# Mutating a nanobody against a Fic/DOC family protein

The target, a Fic/DOC family protein from Methanomethylovorans, or possibly one domain of it: MYIVTADNIKDIHDEVIANSGGSPGVLIIGTLEHISFECNRKQRAFVKAAVALHGVVTMHPFFDGNKRTGLAIAYVILRSHGYELQAEEEDIIDFLLQVACYKVDLKGVEEWFRKSTVRA

The starting nanobody: QVQLQESGGGLVQAGGSLRLSCAASGRTFSKFNMGWFRQAPGKEREFVTAIISNGGSTNYADSVKGRFTISRDNAKNTAYLQMNSLKPEDTAVYYCAGKEIEGGESYDPTVYWGQGTQVTVSS

Here is the predicted structure of the unmutated complex.
């Protein structure tokens, strides 16, 4: 079982910034701890990944790169449970923007993962 | 678009204090999260501190906790970095950074940077 920690999310963020640019820095450390705690209370892959993505994207724990990091941590969680995200890049970008604009709630993220993943 | 200008840098002896200012112009300052970063010679730019747009939450790198304080005055469109108990290791160019919290149509809004101000801490 993959355990989500604030440090894991920070490490993923560091990698996201290194690979695709932007600025490092945690804006709100307590939010990372909160997201980690809520993720670890969930056992099902799609719920766990949805909590991580929605939390990072909407609560902005980082100064920069929240959308990319939210996607990256969700991908890690899905892969650790035997799932692979399979969606067109434009669909992913549009989805993340919708989440960031508060047009998709937690259940909506979970449902999107059900439609957009396959068993690996 | 926003433009950021740092001031207040200089030479100071170890144990001393400096206050940096970051004046913002252009877009609405109150919609920006603000941060301070620093870059020492031969090192990568590193995060120092950040403050959210309404001033309600701050975060600090471990190396500066208890010594540095970020604040903002949205009426003056200015962010500040109070640096106390300065150490030679704090010597760097300090950069102000701003990122708009409302970038609705932009997938990944840009970070705006100031030109930097030199802080040198002598023994």
């Amino acid at each position: 079982m993959y355990i989500v920690t604030a440090d894991n999310i920070k490490d993923i963020h560091d990698e996201v910034i290194a690979n695709s640019g932007g600025s490092p820095g945690v804006l709100i450390i307590g939010t990372l701890e909160h997201i980690s705690f809520e993720c670890n209370r969930k056992q099902r892959a799609f719920v766990k990944a949805a909590v991580a993505l929605h939390g990072v994207v909407t609560m902005h724990p980082f100064f920069d790169g929240n959308k990319r990091t939210g996607l990256a941590i969700a991908y890690v969680i899905l892969r650790s449970h035997g799932y692979e995200l399979q969606a067109e890049e434009e669909d992913i970008i549009d989805f993340l923007l919708q989440v960031a604009c508060y047009k998709v709630d937690l259940k909506g993220v979970e449902e999107w993962f059900r439609k957009s993943t396959v068993r690996a | 678009q926003v433009q950021l200008q740092e001031s207040g840098g200089g030479l100071v002896q170890a144990g001393g204090s400096l206050r940096l200012s970051c004046a913002a112009s252009g877009r609405t300052f109150s919609k920006f999260n603000m941060g301070w970063f620093r870059q020492a010679p031969g090192k990568e730019r590193e995060f120092v501190t950040a403050i959210i747009s309404n001033g309600g939450s701050t975060n600090y790198a471990d190396s500066v906790k208890g010594r540095f304080t970020i604040s903002r005055d949205n009426a003056k469109n200015t962010a500040y970095l109070q640096m106390n108990s300065l150490k030679p290791e704090d010597t760097a160019v300090y950069y102000c950074a701003g990122k708009e919290i409302e970038g609705g149509e932009s997938y990944d809004p840009t970070v705006y940077w100031g030109q930097g101000t030199q802080v040198t801490v002598s023994s």

Numbering runs sequentially along each chain, without an antibody scheme. The target's site includes a loop carrying Pro24 to Ile28, another carrying Phe63 and Asp64, and helices bearing Lys67, Arg68, Ile93 and Leu96. The binder meets it with framework residues and all three CDR loops.

All structures and binding effects here are computed predictions, not measurements. Each variant mutates the incumbent, the best binder so far, and is compared with it.

## Tyrosine 107 to phenylalanine, proline 109 to glycine

Q: In CDR3, Tyr107 lies against target Lys67, Ile93 and Leu96, its backbone hydrogen-bonding to Lys67. Pro109 grazes target Asp64 and Lys67. What do phenylalanine and glycine do here?

A: Predicted affinity rises, and both mutations are kept. Phe107 retains those contacts and adds target Arg68, while Gly109 makes no lasting contact. Binder Asp108 now packs against Arg68 and no longer sits near the like-charged Asp64. Losing the hydroxyl may suit this greasy patch, or glycine may relax the loop.

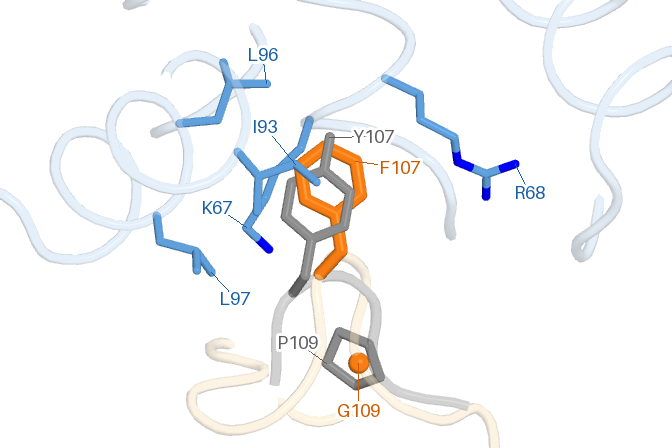
Tyrosine 107 to phenylalanine and proline 109 to glycine near Lys67, Arg68, Ile93 and Leu96, with old side chains gray, new ones orange and target residues blue. Here and below, any dashes link polar atoms that lie close in one sampled model; the discussion ignores those that don't recur across predictions.

## Aspartate 108 to glycine

Q: Asp108 in CDR3 rests against target Arg68 and forms a salt bridge with it. What happens without its side chain?

A: Predicted binding is weaker. Gly108 only brushes target Asp64 and Lys67, and the lost charge pair is the likely cost.

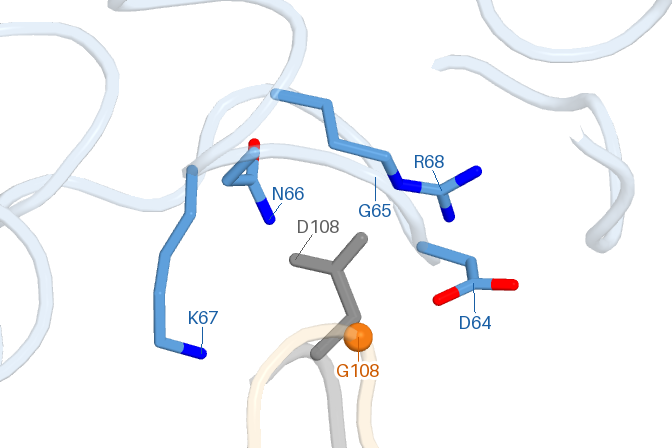
Aspartate 108 to glycine beside target Asp64, Lys67 and Arg68.

## Methionine 34 to leucine, alanine 97 to leucine

Q: Met34 in CDR1 hardly reaches target Phe63, while Ala97 in CDR3 sits against it. How do two leucines fare?

A: Predicted affinity falls sharply, with no reliable binding arrangement. Leu97 may crowd the ring that alanine accommodates, but Leu34 could also contribute.

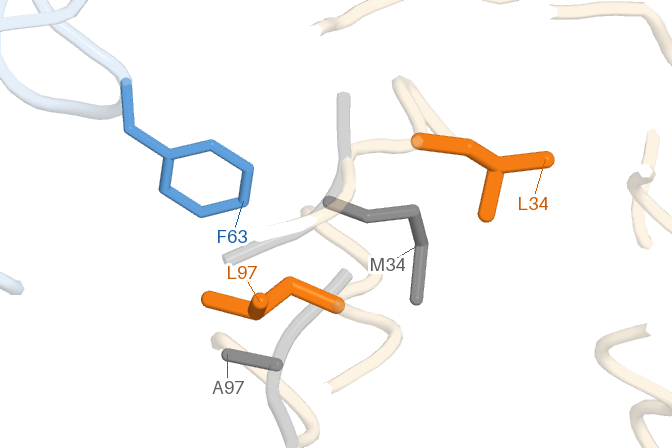
Methionine 34 to leucine and alanine 97 to leucine near target Phe63.

## Asparagine 33 to lysine

Q: Asn33 in CDR1 touches target Leu27. What does a longer, positive side chain do?

A: Predicted binding weakens, and the binder's placement becomes uncertain. A charge may be poorly suited to this hydrophobic neighbour.

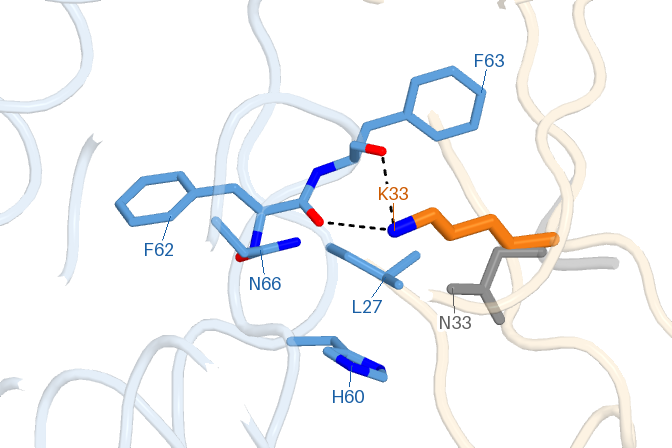
Asparagine 33 to lysine near target Leu27, His60 and Phe63.

## Asparagine 59 to leucine, aspartate 108 to glycine

Q: Asn59 in CDR2 touches target Val26 and hydrogen-bonds to its backbone, while Asp108 pairs with target Arg68. What follows from leucine and glycine together?

A: Predicted binding is much weaker, and no dependable complex emerges. Gly108 alone costs less, so Leu59 probably adds harm: it resembles asparagine in size, but its side chain cannot hydrogen-bond.

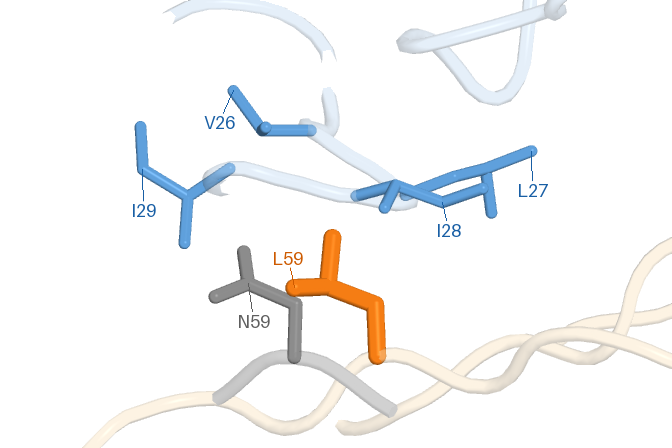
Asparagine 59 to leucine beside target Val26, Leu27 and Ile28.

## Isoleucine 52 to threonine, glycine 103 to glutamate

Q: Ile52 in CDR2 leans on target Leu27 and Ile28, and Gly103 in CDR3 has no consistent partner. What comes of threonine and glutamate?

A: Predicted affinity rises, making this variant the incumbent. Thr52, smaller but still branched, keeps both contacts. Glu103 skims target Ala100 and Cys101, and binder Asn33 gains contact with target Phe63. The binder may seat itself better, though neither mutation can be credited alone.

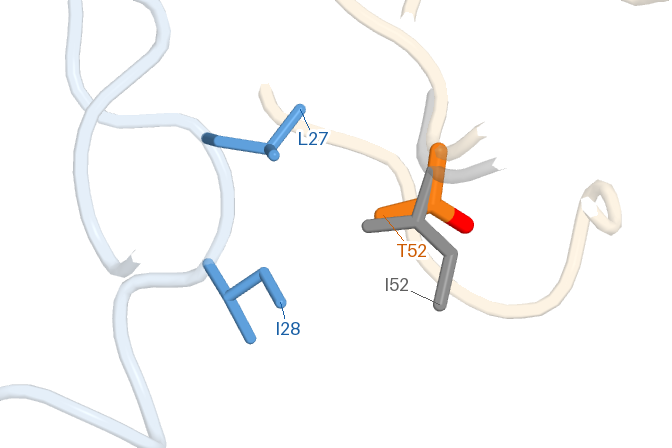
Isoleucine 52 to threonine beside target Leu27 and Ile28.

## Methionine 34 to tyrosine, serine 57 to isoleucine

Q: Met34 grazes target Phe63, and Ser57 in CDR2 contacts target Ile28. How does the interface take bulkier residues at both?

A: Predicted affinity falls steeply. Neither mutated residue gains a partner. Binder Asp108 picks up target Lys67, but binder Asn33 and Asn59 lose their packing on target Phe63 and Val26, respectively. The added bulk may nudge CDR1 and CDR2 out of place.

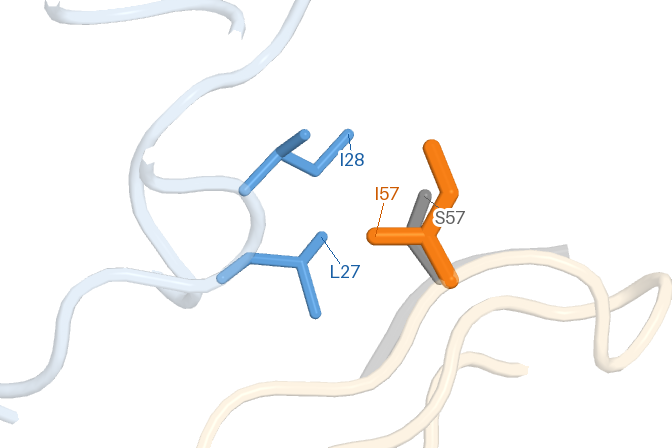
Serine 57 to isoleucine beside target Leu27 and Ile28.

## Threonine 52 to phenylalanine, alanine 97 to leucine

Q: Thr52 meets target Leu27 and Ile28, and Ala97 meets target Phe63. What do larger hydrophobic side chains bring?

A: Predicted binding is weaker, and the nanobody docks differently. Phe52 now lies on target Cys101 and Tyr102, and Leu97 on target His60. One or both may be too large for the previous fit.

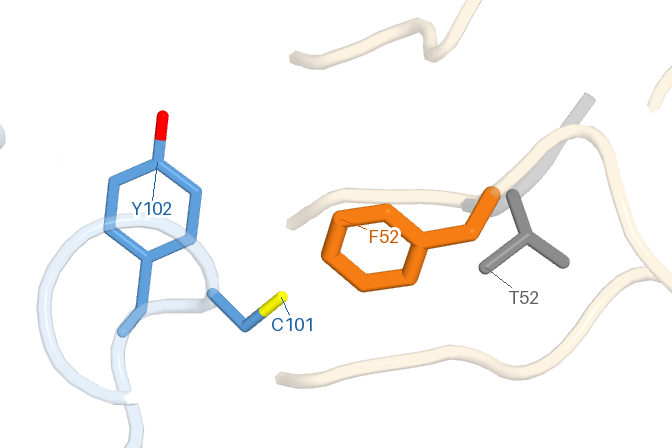
Threonine 52 to phenylalanine with target Cys101 and Tyr102, the two designs superimposed.

## Threonine 52 to isoleucine, asparagine 59 to tyrosine

Q: Thr52 touches target Leu27 and Ile28, and Asn59 bonds to the target's backbone at Val26. What if isoleucine returns alongside a tyrosine?

A: Predicted affinity falls a long way, leaving the docking unresolved. Earlier designs accommodate Ile52, so suspicion rests more on Tyr59, whose ring probably cannot reproduce asparagine's short-reach hydrogen bond.

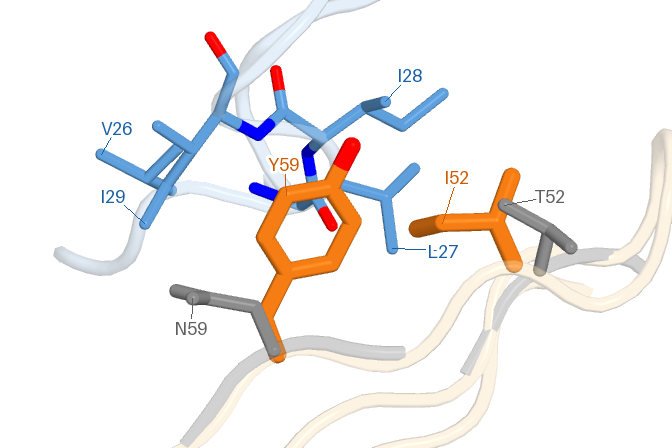
Threonine 52 to isoleucine and asparagine 59 to tyrosine near target Val26, Leu27 and Ile28, the two designs superimposed.

## Glutamate 105 to isoleucine, valine 111 to asparagine

Q: In CDR3, Glu105 brushes target Leu97, while Val111 rests on target Phe63 and Asp64. What happens when the first turns hydrophobic and the second polar?

A: Predicted binding is far weaker, with no trustworthy placement. An amide may be a poor substitute for valine against the aromatic ring, although Ile105 could share the blame.

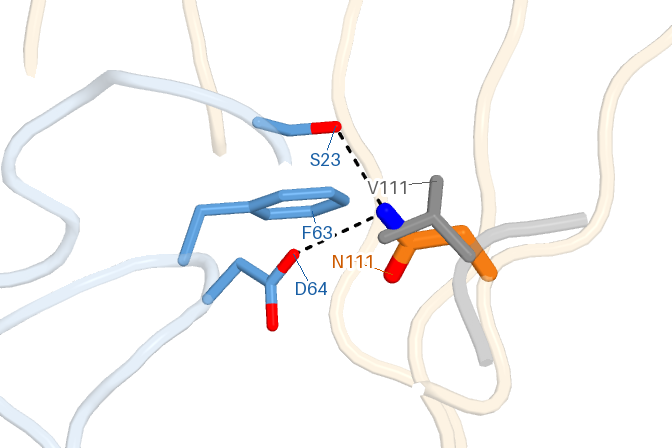
Valine 111 to asparagine near target Ser23, Phe63 and Asp64.

## Asparagine 59 to leucine, serine 106 to threonine

Q: Asn59 hydrogen-bonds to target Val26, and Ser106 in CDR3 lightly touches target Lys67 and Leu97. How do leucine and threonine compare?

A: Predicted affinity falls heavily, and the complex is poorly defined. Thr106 is not tested alone, but each variant replacing Asn59 has fared badly, which points to the lost hydrogen bond.

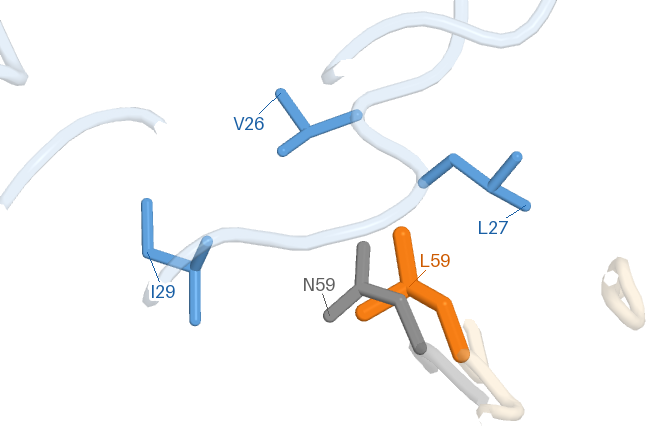
Asparagine 59 to leucine near target Val26, Leu27 and Ile29.

## Phenylalanine 107 to aspartate, valine 111 to threonine

Q: Phe107 now covers target Lys67, Arg68, Ile93, Leu96 and Leu97, and Val111 contacts target Phe63 and Asp64. What do polar replacements do?

A: Predicted binding becomes much weaker. Asp107 hydrogen-bonds to the target's backbone at Asn66 and Lys67 but leaves the hydrophobic patch. Thr111 barely reaches its neighbours, and binder Asp108 again approaches the like-charged target Asp64. The new bonds apparently cannot repay the lost packing.

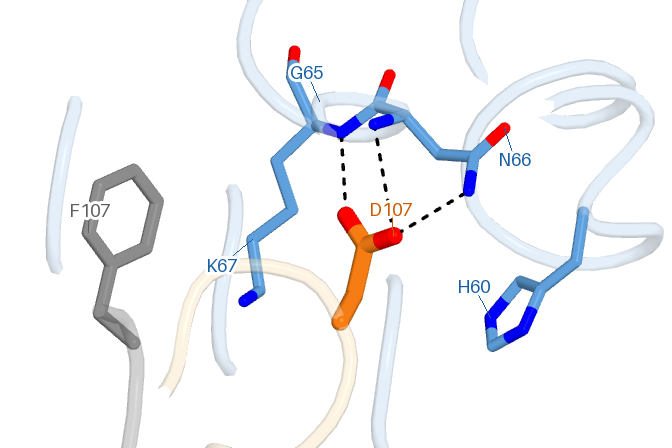
Phenylalanine 107 to aspartate near target His60, Asn66 and Lys67, the two designs superimposed.

## Lysine 99 to histidine

Q: Lys99 in CDR3 lies along target Phe63 and forms a salt bridge with target Asp64. What changes with histidine?

A: Predicted affinity is essentially unchanged, so the incumbent stays. His99 keeps the Phe63 contact but loses the salt bridge. Binder Asp108 gains packing on target Lys67 and hydrogen bonds to the target's backbone at Asn66 and Arg68, which may compensate.

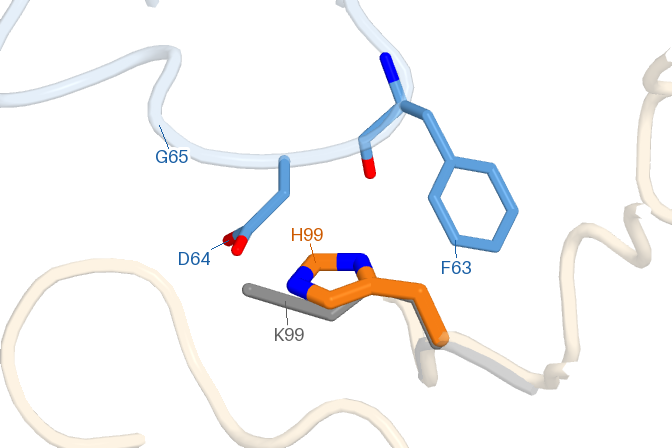
Lysine 99 to histidine beside target Phe63, Asp64 and Gly65.

## Valine 111 to phenylalanine

Q: Val111 sits against target Phe63 and Asp64. How does an aromatic ring fare there?

A: This single mutation makes predicted binding far weaker, with no convincing docking. The ring is probably too big. Together with the asparagine and threonine variants, this suggests a need for something both compact and nonpolar.

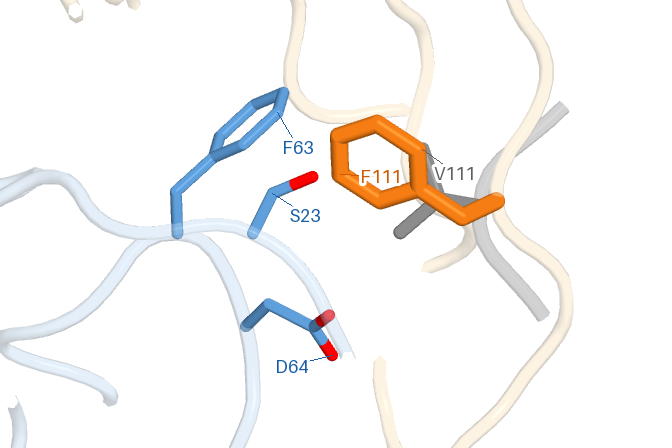
Valine 111 to phenylalanine near target Ser23, Phe63 and Asp64.

## Isoleucine 101 to asparagine

Q: Ile101 in CDR3 makes glancing contact with target His60. What does a polar residue of similar size do?

A: Predicted binding is stronger, and the mutation is kept. Asn101 settles against His60. Its binder neighbour Glu102 gains a hydrogen bond from its own backbone to His60, and others to the target's backbone at Gly65 and Asn66. Asparagine may let the loop adopt a shape that brings Glu102 into place.

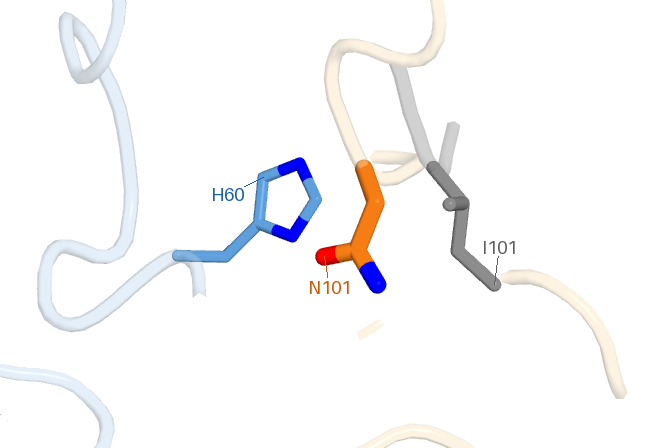
Isoleucine 101 to asparagine beside target His60.

## The resulting design

The best design overall: QVQLQESGGGLVQAGGSLRLSCAASGRTFSKFNMGWFRQAPGKEREFVTAITSNGGSTNYADSVKGRFTISRDNAKNTAYLQMNSLKPEDTAVYYCAGKENEEGESFDGTVYWGQGTQVTVSS

It carries Thr52, Asn101, Glu103, Phe107 and Gly109. Its predicted binding is far stronger than the starting nanobody's, and its interface is modelled with confidence.

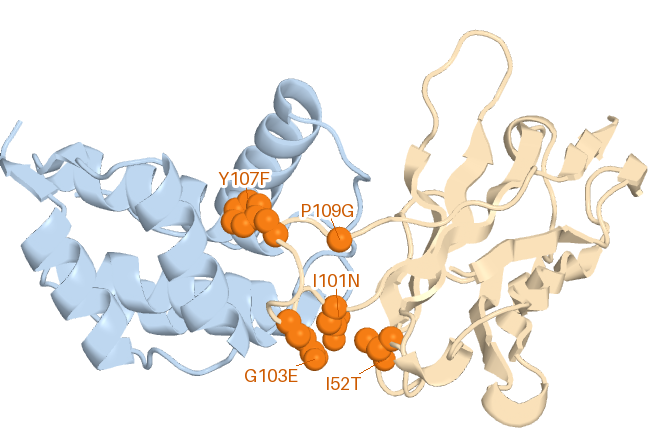
The whole final complex, with the target pale blue, the binder pale orange and side chains that differ from the start as orange spheres.

## What this target wants

Along the target's Pro24 to Ile28 loop, the predictions favor modest side chains: Asn33, Thr52, Ser57 and especially Asn59, with its backbone partner at Val26. Framework Phe37 and Phe47 also contact this loop, though neither is varied.

Around target Phe63 and Asp64, they favor compact, nonpolar Ala97 and Val111. Position 99 accepts lysine or histidine, so its salt bridge appears replaceable. Elsewhere in CDR3, they favor an aromatic ring at 107 over target Ile93 and Leu96, aspartate at 108 facing target Arg68, and Asn101 against target His60, with Glu102 bonding to the nearby target backbone.

The predictions argue against lysine at 33, a ring at 111 and removing the side chain at 108. Less certainly, since these mutations come in pairs, they discourage replacing Asn59 or Met34, adding bulk at 52, 57 or 97, and making 107 or 111 polar.